# Single and Paired Substitutions in a Nanobody Against a DUF1476 Domain-Containing Protein

The target was a DUF1476 domain-containing protein from Planctomycetota, bound on a helical face that posed a mixed chemical problem. Nonpolar side chains (Phe25, Met29, Ile58, Leu62) lay among basic ones (Arg26, Arg30, Lys33, Lys55, Arg59), with a few acids (Asp22, Glu51) close by. A binder therefore had to cover greasy surface and answer positive charge over short distances. The binder was a nanobody, numbered sequentially along the chain shown. All structures and binding outcomes here were computed, not measured, and would need confirming by experiment.

Target sequence: MSESGFERREEGFEAKFQAEGDQKFRLEMRRDKLFAQWVSGQLELSGEDAEDYAKTVIRADLQEPGDQDVIAKVQADLAAKGIEISAAELQEELDLCAEDAAAENG

Starting nanobody sequence: QVQLVESGGGLVQAGDSLRLSCAASGLISRLDILGWFRQAPGREREFVASIDAGDGSTYGTDSVKGRFAISRDNAKNTMYLQMNSLKPEDTAVYYCAAIDIGYPDGVEPYWGQGTQVTVSS

Structure prediction before any mutation:
């Protein structure tokens, strides 16, 4: 009886660990989508063009850990349209998007 | 709603090949990004490869480039990960994933339950 209780507690811990990992992934993807929406506004994209752009941002973040590849991609996209926004400013906006994603977690 | 089931994992030797399959219960052509992730013991889940459901473009992380290839067969509603020149460091539970980014309120990822790949030296 006691050994079964121990095994059940371990199973619950493993399930919680997977759920927490899934939540982190969802929050990161939500952050990326919010960030891409903001960037789309700067690029004057709307509708399907903005949705397609968001996919490129999410795909870039999936390829490498950390935010630098996303920042570099977005900065290059903006620069191609003549819009200069520093990496530091883009990081600040990305951080705000992360806060918004966490606050909208309902 | 989409359910994903991985298969094809197993125990192999360094240098061997394996092909993982991910069968879906919903049309994968209606999702935006399809991919494979892996998780080794004590490590966080990491990206392996992805394919854009729309234009079919593929990406792979640097550690697997040239060795792994992702593909899909819409008629079979299945995606694949071809893994060549396997190394012990590729040992992990491999998860397929499908991501729907078309919802106004957020991103909806779907995960499989995983298949174990073990590469012995």
């Amino acid at each position: 009886m006691s050994e079964s209780g121990f095994e059940r507690r371990e199973e619950g811990f493993e399930a919680k660990f997977q759920a927490e990992g899934d939540q982190k992934f969802r929050l990161e993807m939500r952050r990326d989508k919010l960030f891409a929406q903001w960037v789309s506004g700067q690029l004057e994209l709307s509708g399907e063009d903005a949705e397609d752009y968001a996919k490129t941002v999410i795909r870039a973040d999936l390829q490498e850990p950390g935010d630098q590849d996303v920042i570099a991609k977005v900065q290059a996209d903006l620069a191609a349209k003549g819009i200069e926004i520093s990496a530091a400013e883009l990081q600040e906006e990305l951080d705000l998007c992360a806060e918004d994603a966490a606050a909208e977690n309902g | 709603q989409v359910q994903l089931v991985e298969s094809g994992g197993g125990l192999v030797q360094a240098g061997d090949s394996l092909r993982l399959s991910c069968a879906a219960s919903g049309l994968i052509s209606r999702l935006d990004i399809l991919g494979w992730f892996r998780q080794a013991p004590g490590r966080e889940r990491e990206f392996v490869a992805s394919i854009d459901a729309g234009d079919g473009s593929t990406y792979g992380t640097d550690s697997v480039k040239g060795r792994f290839a992702i593909s899909r067969d819409n008629a079979k509603n299945t995606m694949y990960l071809q893994m060549n020149s396997l190394k012990p460091e590729d040992t992990a539970v491999y998860y397929c994933a499908a991501i729907d980014i078309g919802y106004p309120d957020g991103v909806e990822p779907y995960w499989g339950q995983g298949t174990q790949v073990t590469v012995s030296s």

In the starting model, CDR1 and CDR2 faced Lys55, Ile58, Arg59 and Gln63 of the target, while CDR3 reached Phe25, Arg26, Met29 and Lys33. Each mutant below was compared with the running best, which at first was this starting design.

1. The first mutant combined two CDR3 substitutions, I101W and V107Y, and was predicted to bind worse than the running best. Ile101 had packed against the target's Lys55 and Ile58, with its backbone hydrogen-bonded to Lys33; Val107 had rested on Met29 and Lys33. The mutant's binding pose was not predicted reliably, so its new contacts are unknown. Two larger aromatic side chains may simply have been too bulky here, but the pair cannot be separated.

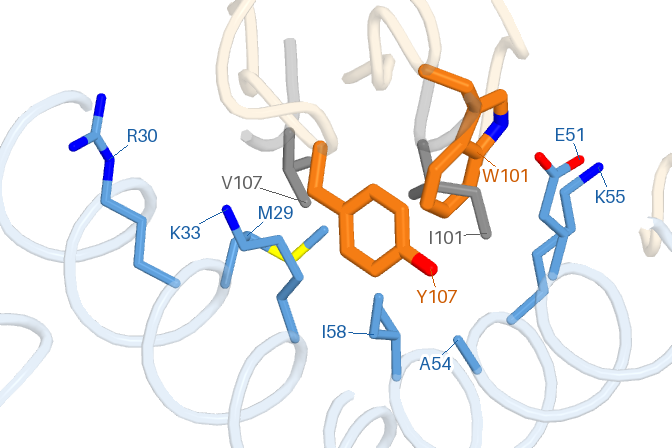
Close-up of I101W and V107Y near target residues Met29, Arg30, Lys33, Glu51, Ala54, Lys55 and Ile58, with old side chains gray, new ones orange and target residues blue. Only one of the repeated predictions is pictured each time, with dashes for its possible hydrogen bonds; a bond that most other predictions lack is treated as absent in the text.

2. I101D was then tried alone on the starting design, and its predicted binding was far weaker. The isoleucine it replaced had nonpolar contact with Ile58 and also lay against Lys55. An acid might have been expected to suit the nearby lysines, yet no trustworthy pose was obtained to show where it went. The likely cost was placing a charge where a nonpolar side chain had been packed.

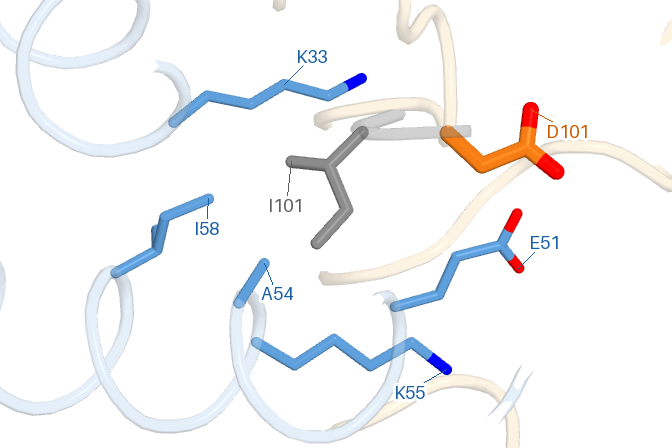
Close-up of I101D with target residues Lys33, Glu51, Ala54, Lys55 and Ile58.

3. The substitution P109Q, near the end of CDR3, scored below the running best. Pro109 had packed on the target's Phe25 and Arg26. Glutamine is polar, and was probably a poorer partner for the aromatic ring of Phe25, although the placement of the mutant was too uncertain to check this. The starting design remained the running best.

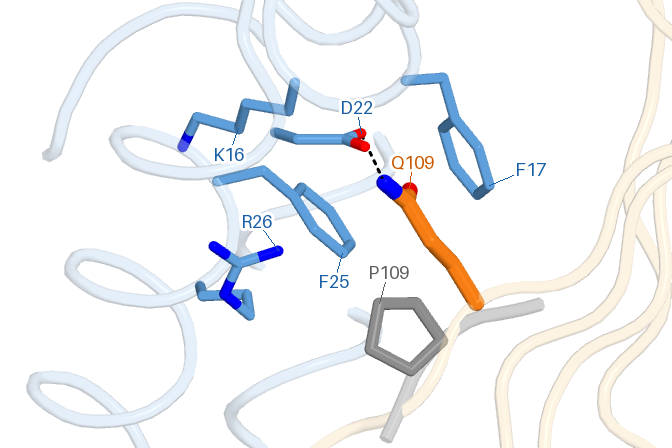
Close-up of P109Q with target residues Lys16, Phe17, Asp22, Phe25 and Arg26.

4. I99A, also in CDR3, was predicted to weaken binding. Ile99 had a single listed role, packing against Phe25 of the target. Alanine is nonpolar too but much smaller, so it presumably covered less of that ring. Here again the modelled pose was not dependable, and the inference rests on the old contact alone.

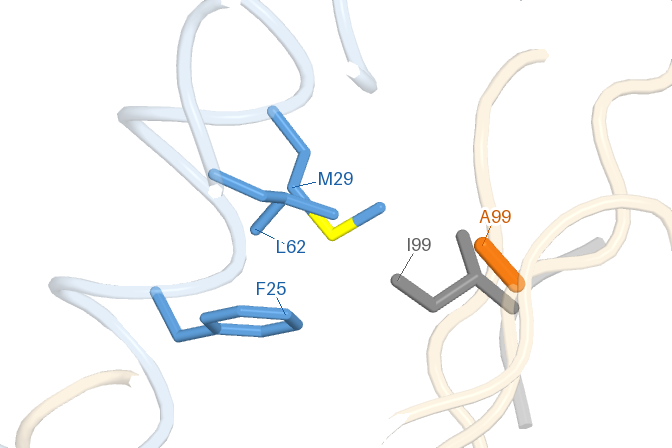
Close-up of I99A with target residues Phe25, Met29 and Leu62.

5. Two polar substitutions were made together, I33Q in CDR1 and Y59Q in CDR2, and the mutant was predicted to bind far worse. Ile33 had packed on the target's Ile58, and Tyr59 on Arg59 and Gln63. Losing the nonpolar side chain opposite Ile58 is a plausible cause, but this mutant could not say which substitution did the harm, and its pose was unreliable.

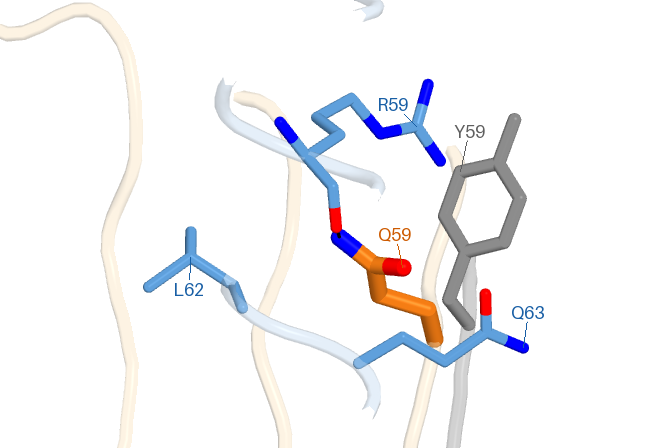
Close-up of Y59Q with target residues Arg59, Leu62 and Gln63.

6. D32S, in CDR1, was predicted to bind far better than the running best and was carried forward. Asp32 had packed on the target's Lys55 and formed a salt bridge with it; Ser32 made only marginal contact. The loss of a salt bridge does not by itself explain a gain. Elsewhere, however, the backbone of the binder's Arg30 now hydrogen-bonded to Lys55, Leu31 packed on Glu51, and Asp52 packed on Lys55. These new contacts may have more than compensated.

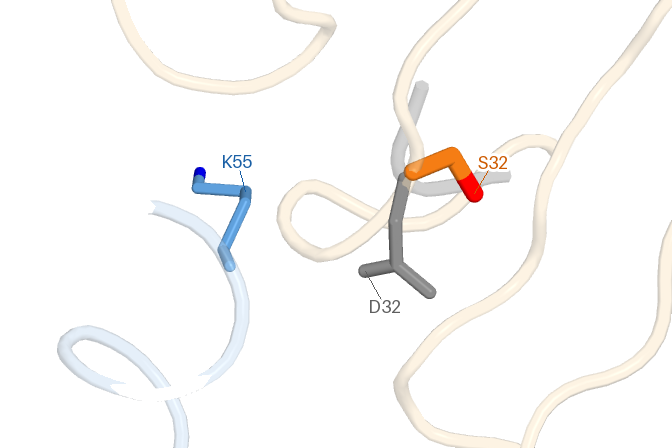
Close-up of D32S with target residue Lys55.

7. On this new background, D52L in CDR2 was predicted to bind worse. Asp52 had packed on the target's Lys55 and formed salt bridges with both Lys55 and Arg59. Leu52 kept only packing on Arg59. Ser50 and the backbone of Ser57 gained contacts with Arg59, while Ile33 lost its packing on Arg59 and Leu62. The simplest reading is that an uncharged side chain could not replace the aspartate's pairing with two basic residues.

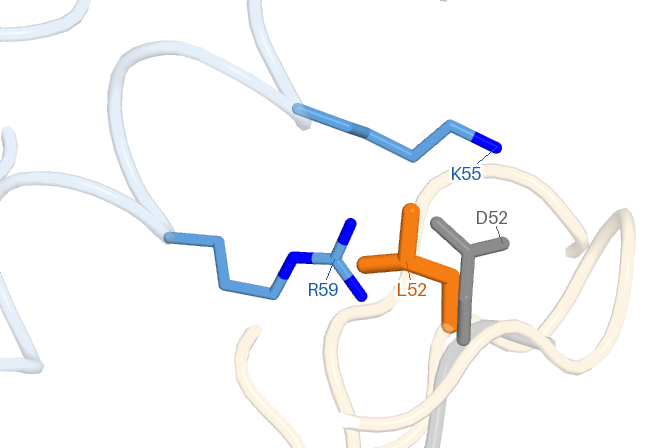
Close-up of D52L with target residues Lys55 and Arg59.

8. S32P and Y59F were introduced together, and predicted binding was far weaker than that of the running best. The direct contacts looked harmless: Pro32 packed on the target's Lys55, and Phe59 stayed on Gln63 as Tyr59 had. The losses lay mostly in CDR1, where the Arg30 backbone hydrogen bond to Lys55, Leu31's packing on Glu51 and Ile33's packing on Leu62 all disappeared. Those losses may account for the drop, but neither substitution can be blamed alone.

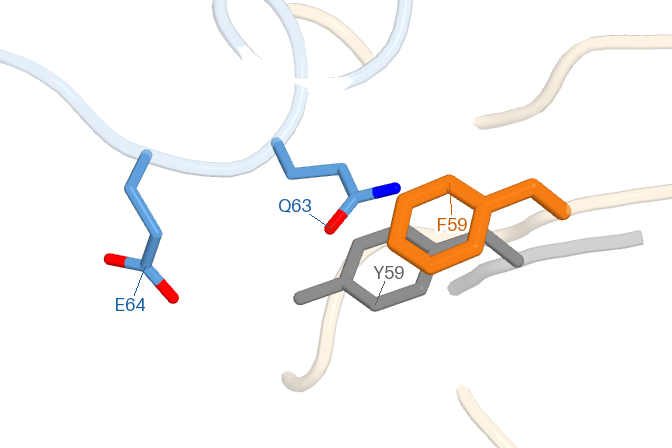
Close-up of Y59F with target residues Gln63 and Glu64.

9. Y59Q returned, this time alone and beside Ser32, and was predicted to strengthen binding; it joined D32S in the running best. Tyr59 had only packed on the target's Gln63. Gln59 hydrogen-bonded to the side chains of Arg59 and Gln63 and to the backbone of Arg59, which suits a polar, uncharged side chain facing polar neighbors. Ser50, Ser57 and Gly60 also gained hydrogen bonds, although Asp52 lost its salt bridge with Arg59. The result suggests that I33Q did much of the harm in the fifth mutant, with the caveat that the background had changed.

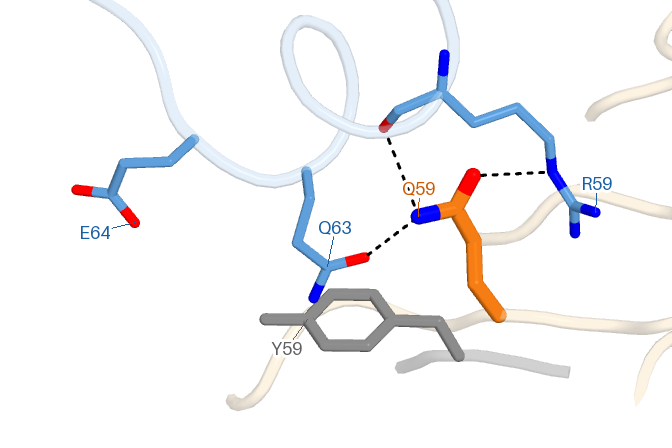
Close-up of Y59Q with target residues Arg59, Gln63 and Glu64.

10. D105T, in CDR3, left predicted binding about the same, and it was not carried forward. Asp105 had sat at the margin of the interface, just reaching the target's Glu104; Thr105 was equally marginal, near Arg30 and Glu104. Ile101 lost its packing on Ile58 in this model, with no clear effect on the outcome. A position with so little contact probably had little to offer either way.

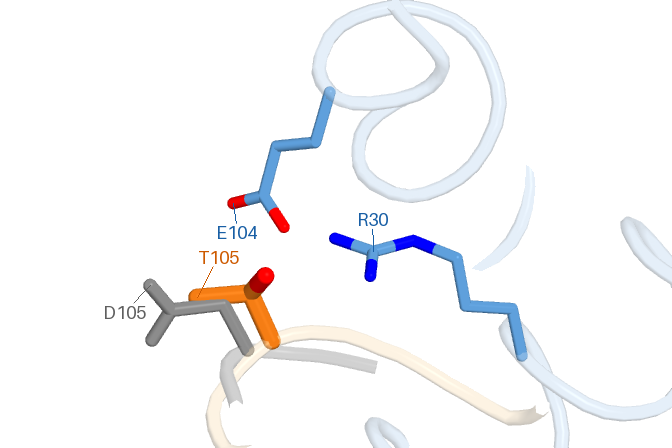
Close-up of D105T with target residues Arg30 and Glu104.

11. With E108Q, also in CDR3, the prediction was weaker binding. Glu108 had formed salt bridges with the target's Arg26 and Arg30, whereas Gln108 only grazed Arg26. Binder Arg30 also lost its contacts with Glu51 and Lys55, while Ser32 gained packing on Lys55 and Arg45 a hydrogen bond to Gln18. The loss of negative charge opposite two arginines is the likeliest reason for the decline.

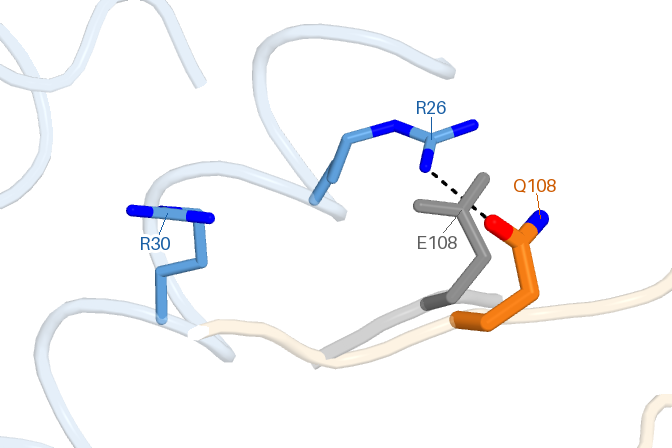
Close-up of E108Q with target residues Arg26 and Arg30.

12. The CDR2 substitution T58Q produced no meaningful change in predicted binding, so the running best stood. Both Thr58 and Gln58 made only slight contact with the target's Arg59. The longer side chain evidently found no new partner in the model, even though glutamine did well at the neighboring position 59.

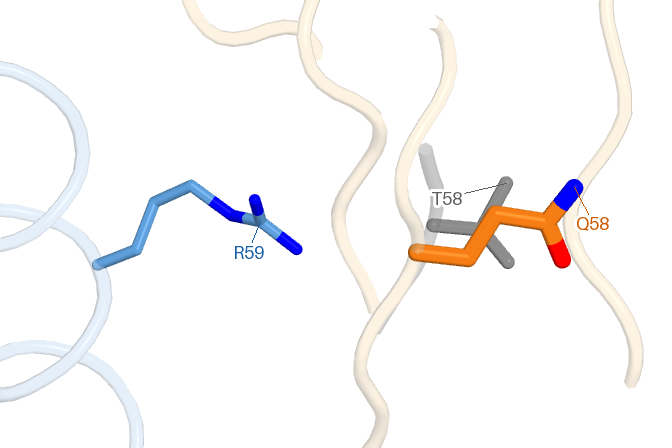
Close-up of T58Q with target residue Arg59.

13. I51Y in CDR2 and I101K in CDR3 were combined, and the mutant was predicted to bind far worse. Ile51 had touched the target's Arg59 only lightly. Ile101 had packed on Ala54, Lys55 and Ile58, with its backbone hydrogen-bonded to Lys33. A lysine there would add positive charge beside Lys33 and Lys55, a plausible penalty, but the model gave no firm pose and the two substitutions were not tested apart.

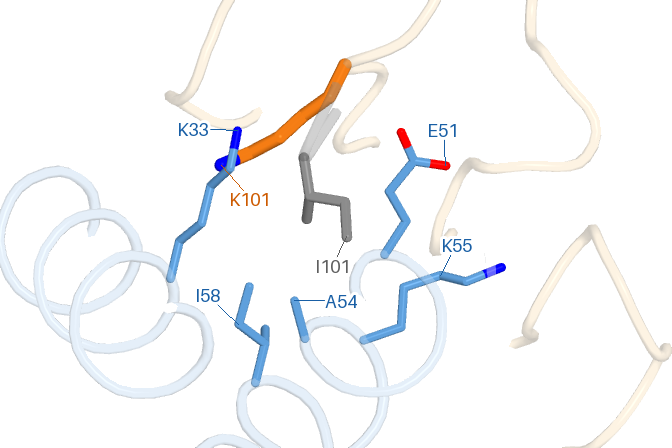
Close-up of I101K, laid onto the earlier design's pose, with target residues Lys33, Glu51, Ala54, Lys55 and Ile58.

14. Y103Q and P109V, both in CDR3, together scored above the running best and were added to D32S and Y59Q. Position 103 kept its backbone hydrogen bond to the target's Lys33, and Val109 packed on Phe25 and Arg26 just as Pro109 had. Ser32 gained packing on Lys55, while binder Arg30 lost its contacts with Glu51 and Lys55. With the direct contacts unchanged, the gain is not clearly explained, and it cannot be assigned to either substitution.

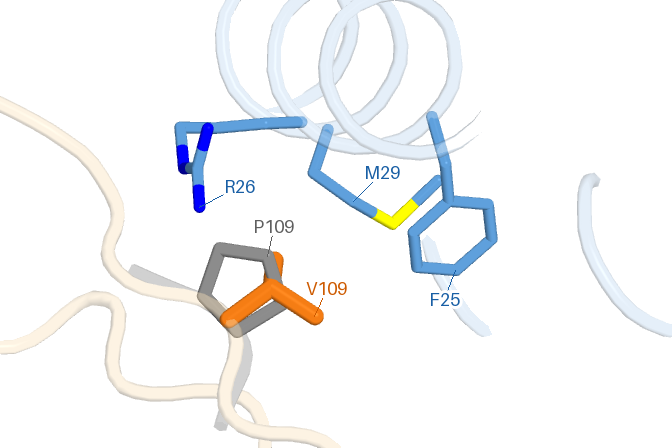
Close-up of P109V with target residues Phe25, Arg26 and Met29.

15. I101R was tested alone on the updated design and was predicted to bind far worse. Ile101 had packed on the target's Ala54 and held Lys33 through its backbone. Arg101 lost both interactions and made only faint contact with Lys33 and Glu51; a new backbone hydrogen bond from Pro104 to Gln37 did not make up for this. A large charged side chain was probably a poor replacement for a nonpolar one at this spot.

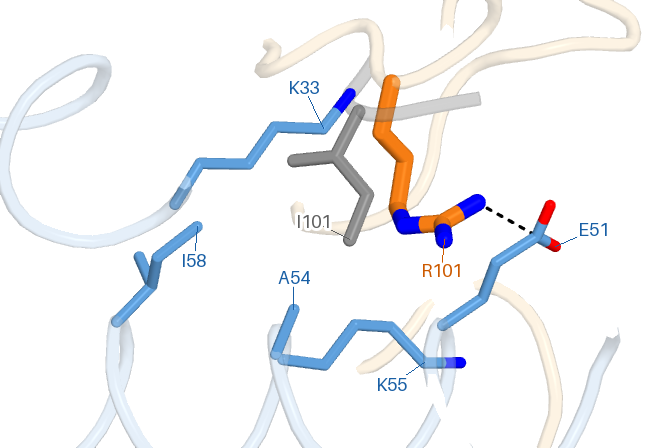
Close-up of I101R with target residues Lys33, Glu51, Ala54, Lys55 and Ile58.

16. S50K, in CDR2, was likewise predicted to weaken binding by a large margin. Ser50 had hydrogen-bonded to the target's Arg59. Lys50 packed on that arginine instead, and the hydrogen bonds from the Ser57 backbone and from Gln59 to the Arg59 backbone were lost. Binder Arg30 regained its contacts with Glu51 and Lys55, without rescuing the prediction. Bringing one positive charge against another is the likely fault.

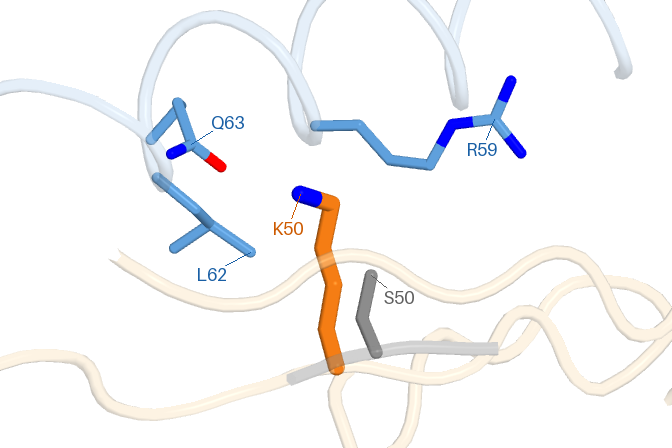
Close-up of S50K with target residues Arg59, Leu62 and Gln63.

The overall best was therefore the design from the fourteenth mutant, carrying D32S, Y59Q, Y103Q and P109V. It was predicted to bind far better than the starting design, with a confidently modelled interface.

Final nanobody sequence: QVQLVESGGGLVQAGDSLRLSCAASGLISRLSILGWFRQAPGREREFVASIDAGDGSTQGTDSVKGRFAISRDNAKNTMYLQMNSLKPEDTAVYYCAAIDIGQPDGVEVYWGQGTQVTVSS

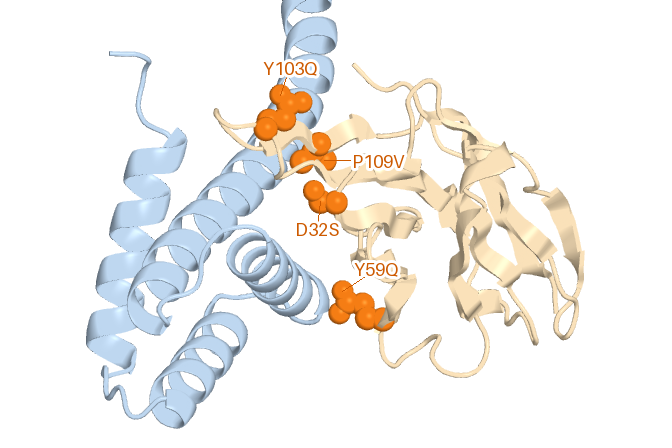
The whole final complex, with the target pale blue, the binder pale orange and the side chains that differ from the start shown as orange spheres.

Taken together, the predictions favor a binder that matches each part of this surface separately. Around the target's Phe25 and Met29, they favor nonpolar CDR3 side chains: isoleucine at 99 rather than alanine, and proline or valine rather than glutamine at 109, though valine was seen only alongside Y103Q. Position 101 favors isoleucine; aspartate and arginine each failed alone, and tryptophan and lysine failed in pairs. Near Arg59 and Gln63, a small polar serine at 50 and a hydrogen-bonding glutamine at 59 look best, and a lysine at 50 should be avoided. Acidic side chains are favored at 52, facing Lys55 and Arg59, and at 108, although Glu108's salt bridges do not appear in the final model. Acid is not welcome everywhere near a lysine, since serine was preferred to aspartate at 32. Isoleucine at 33 is probably worth keeping, on evidence from one paired mutant. Positions 58 and 105 appear to matter little.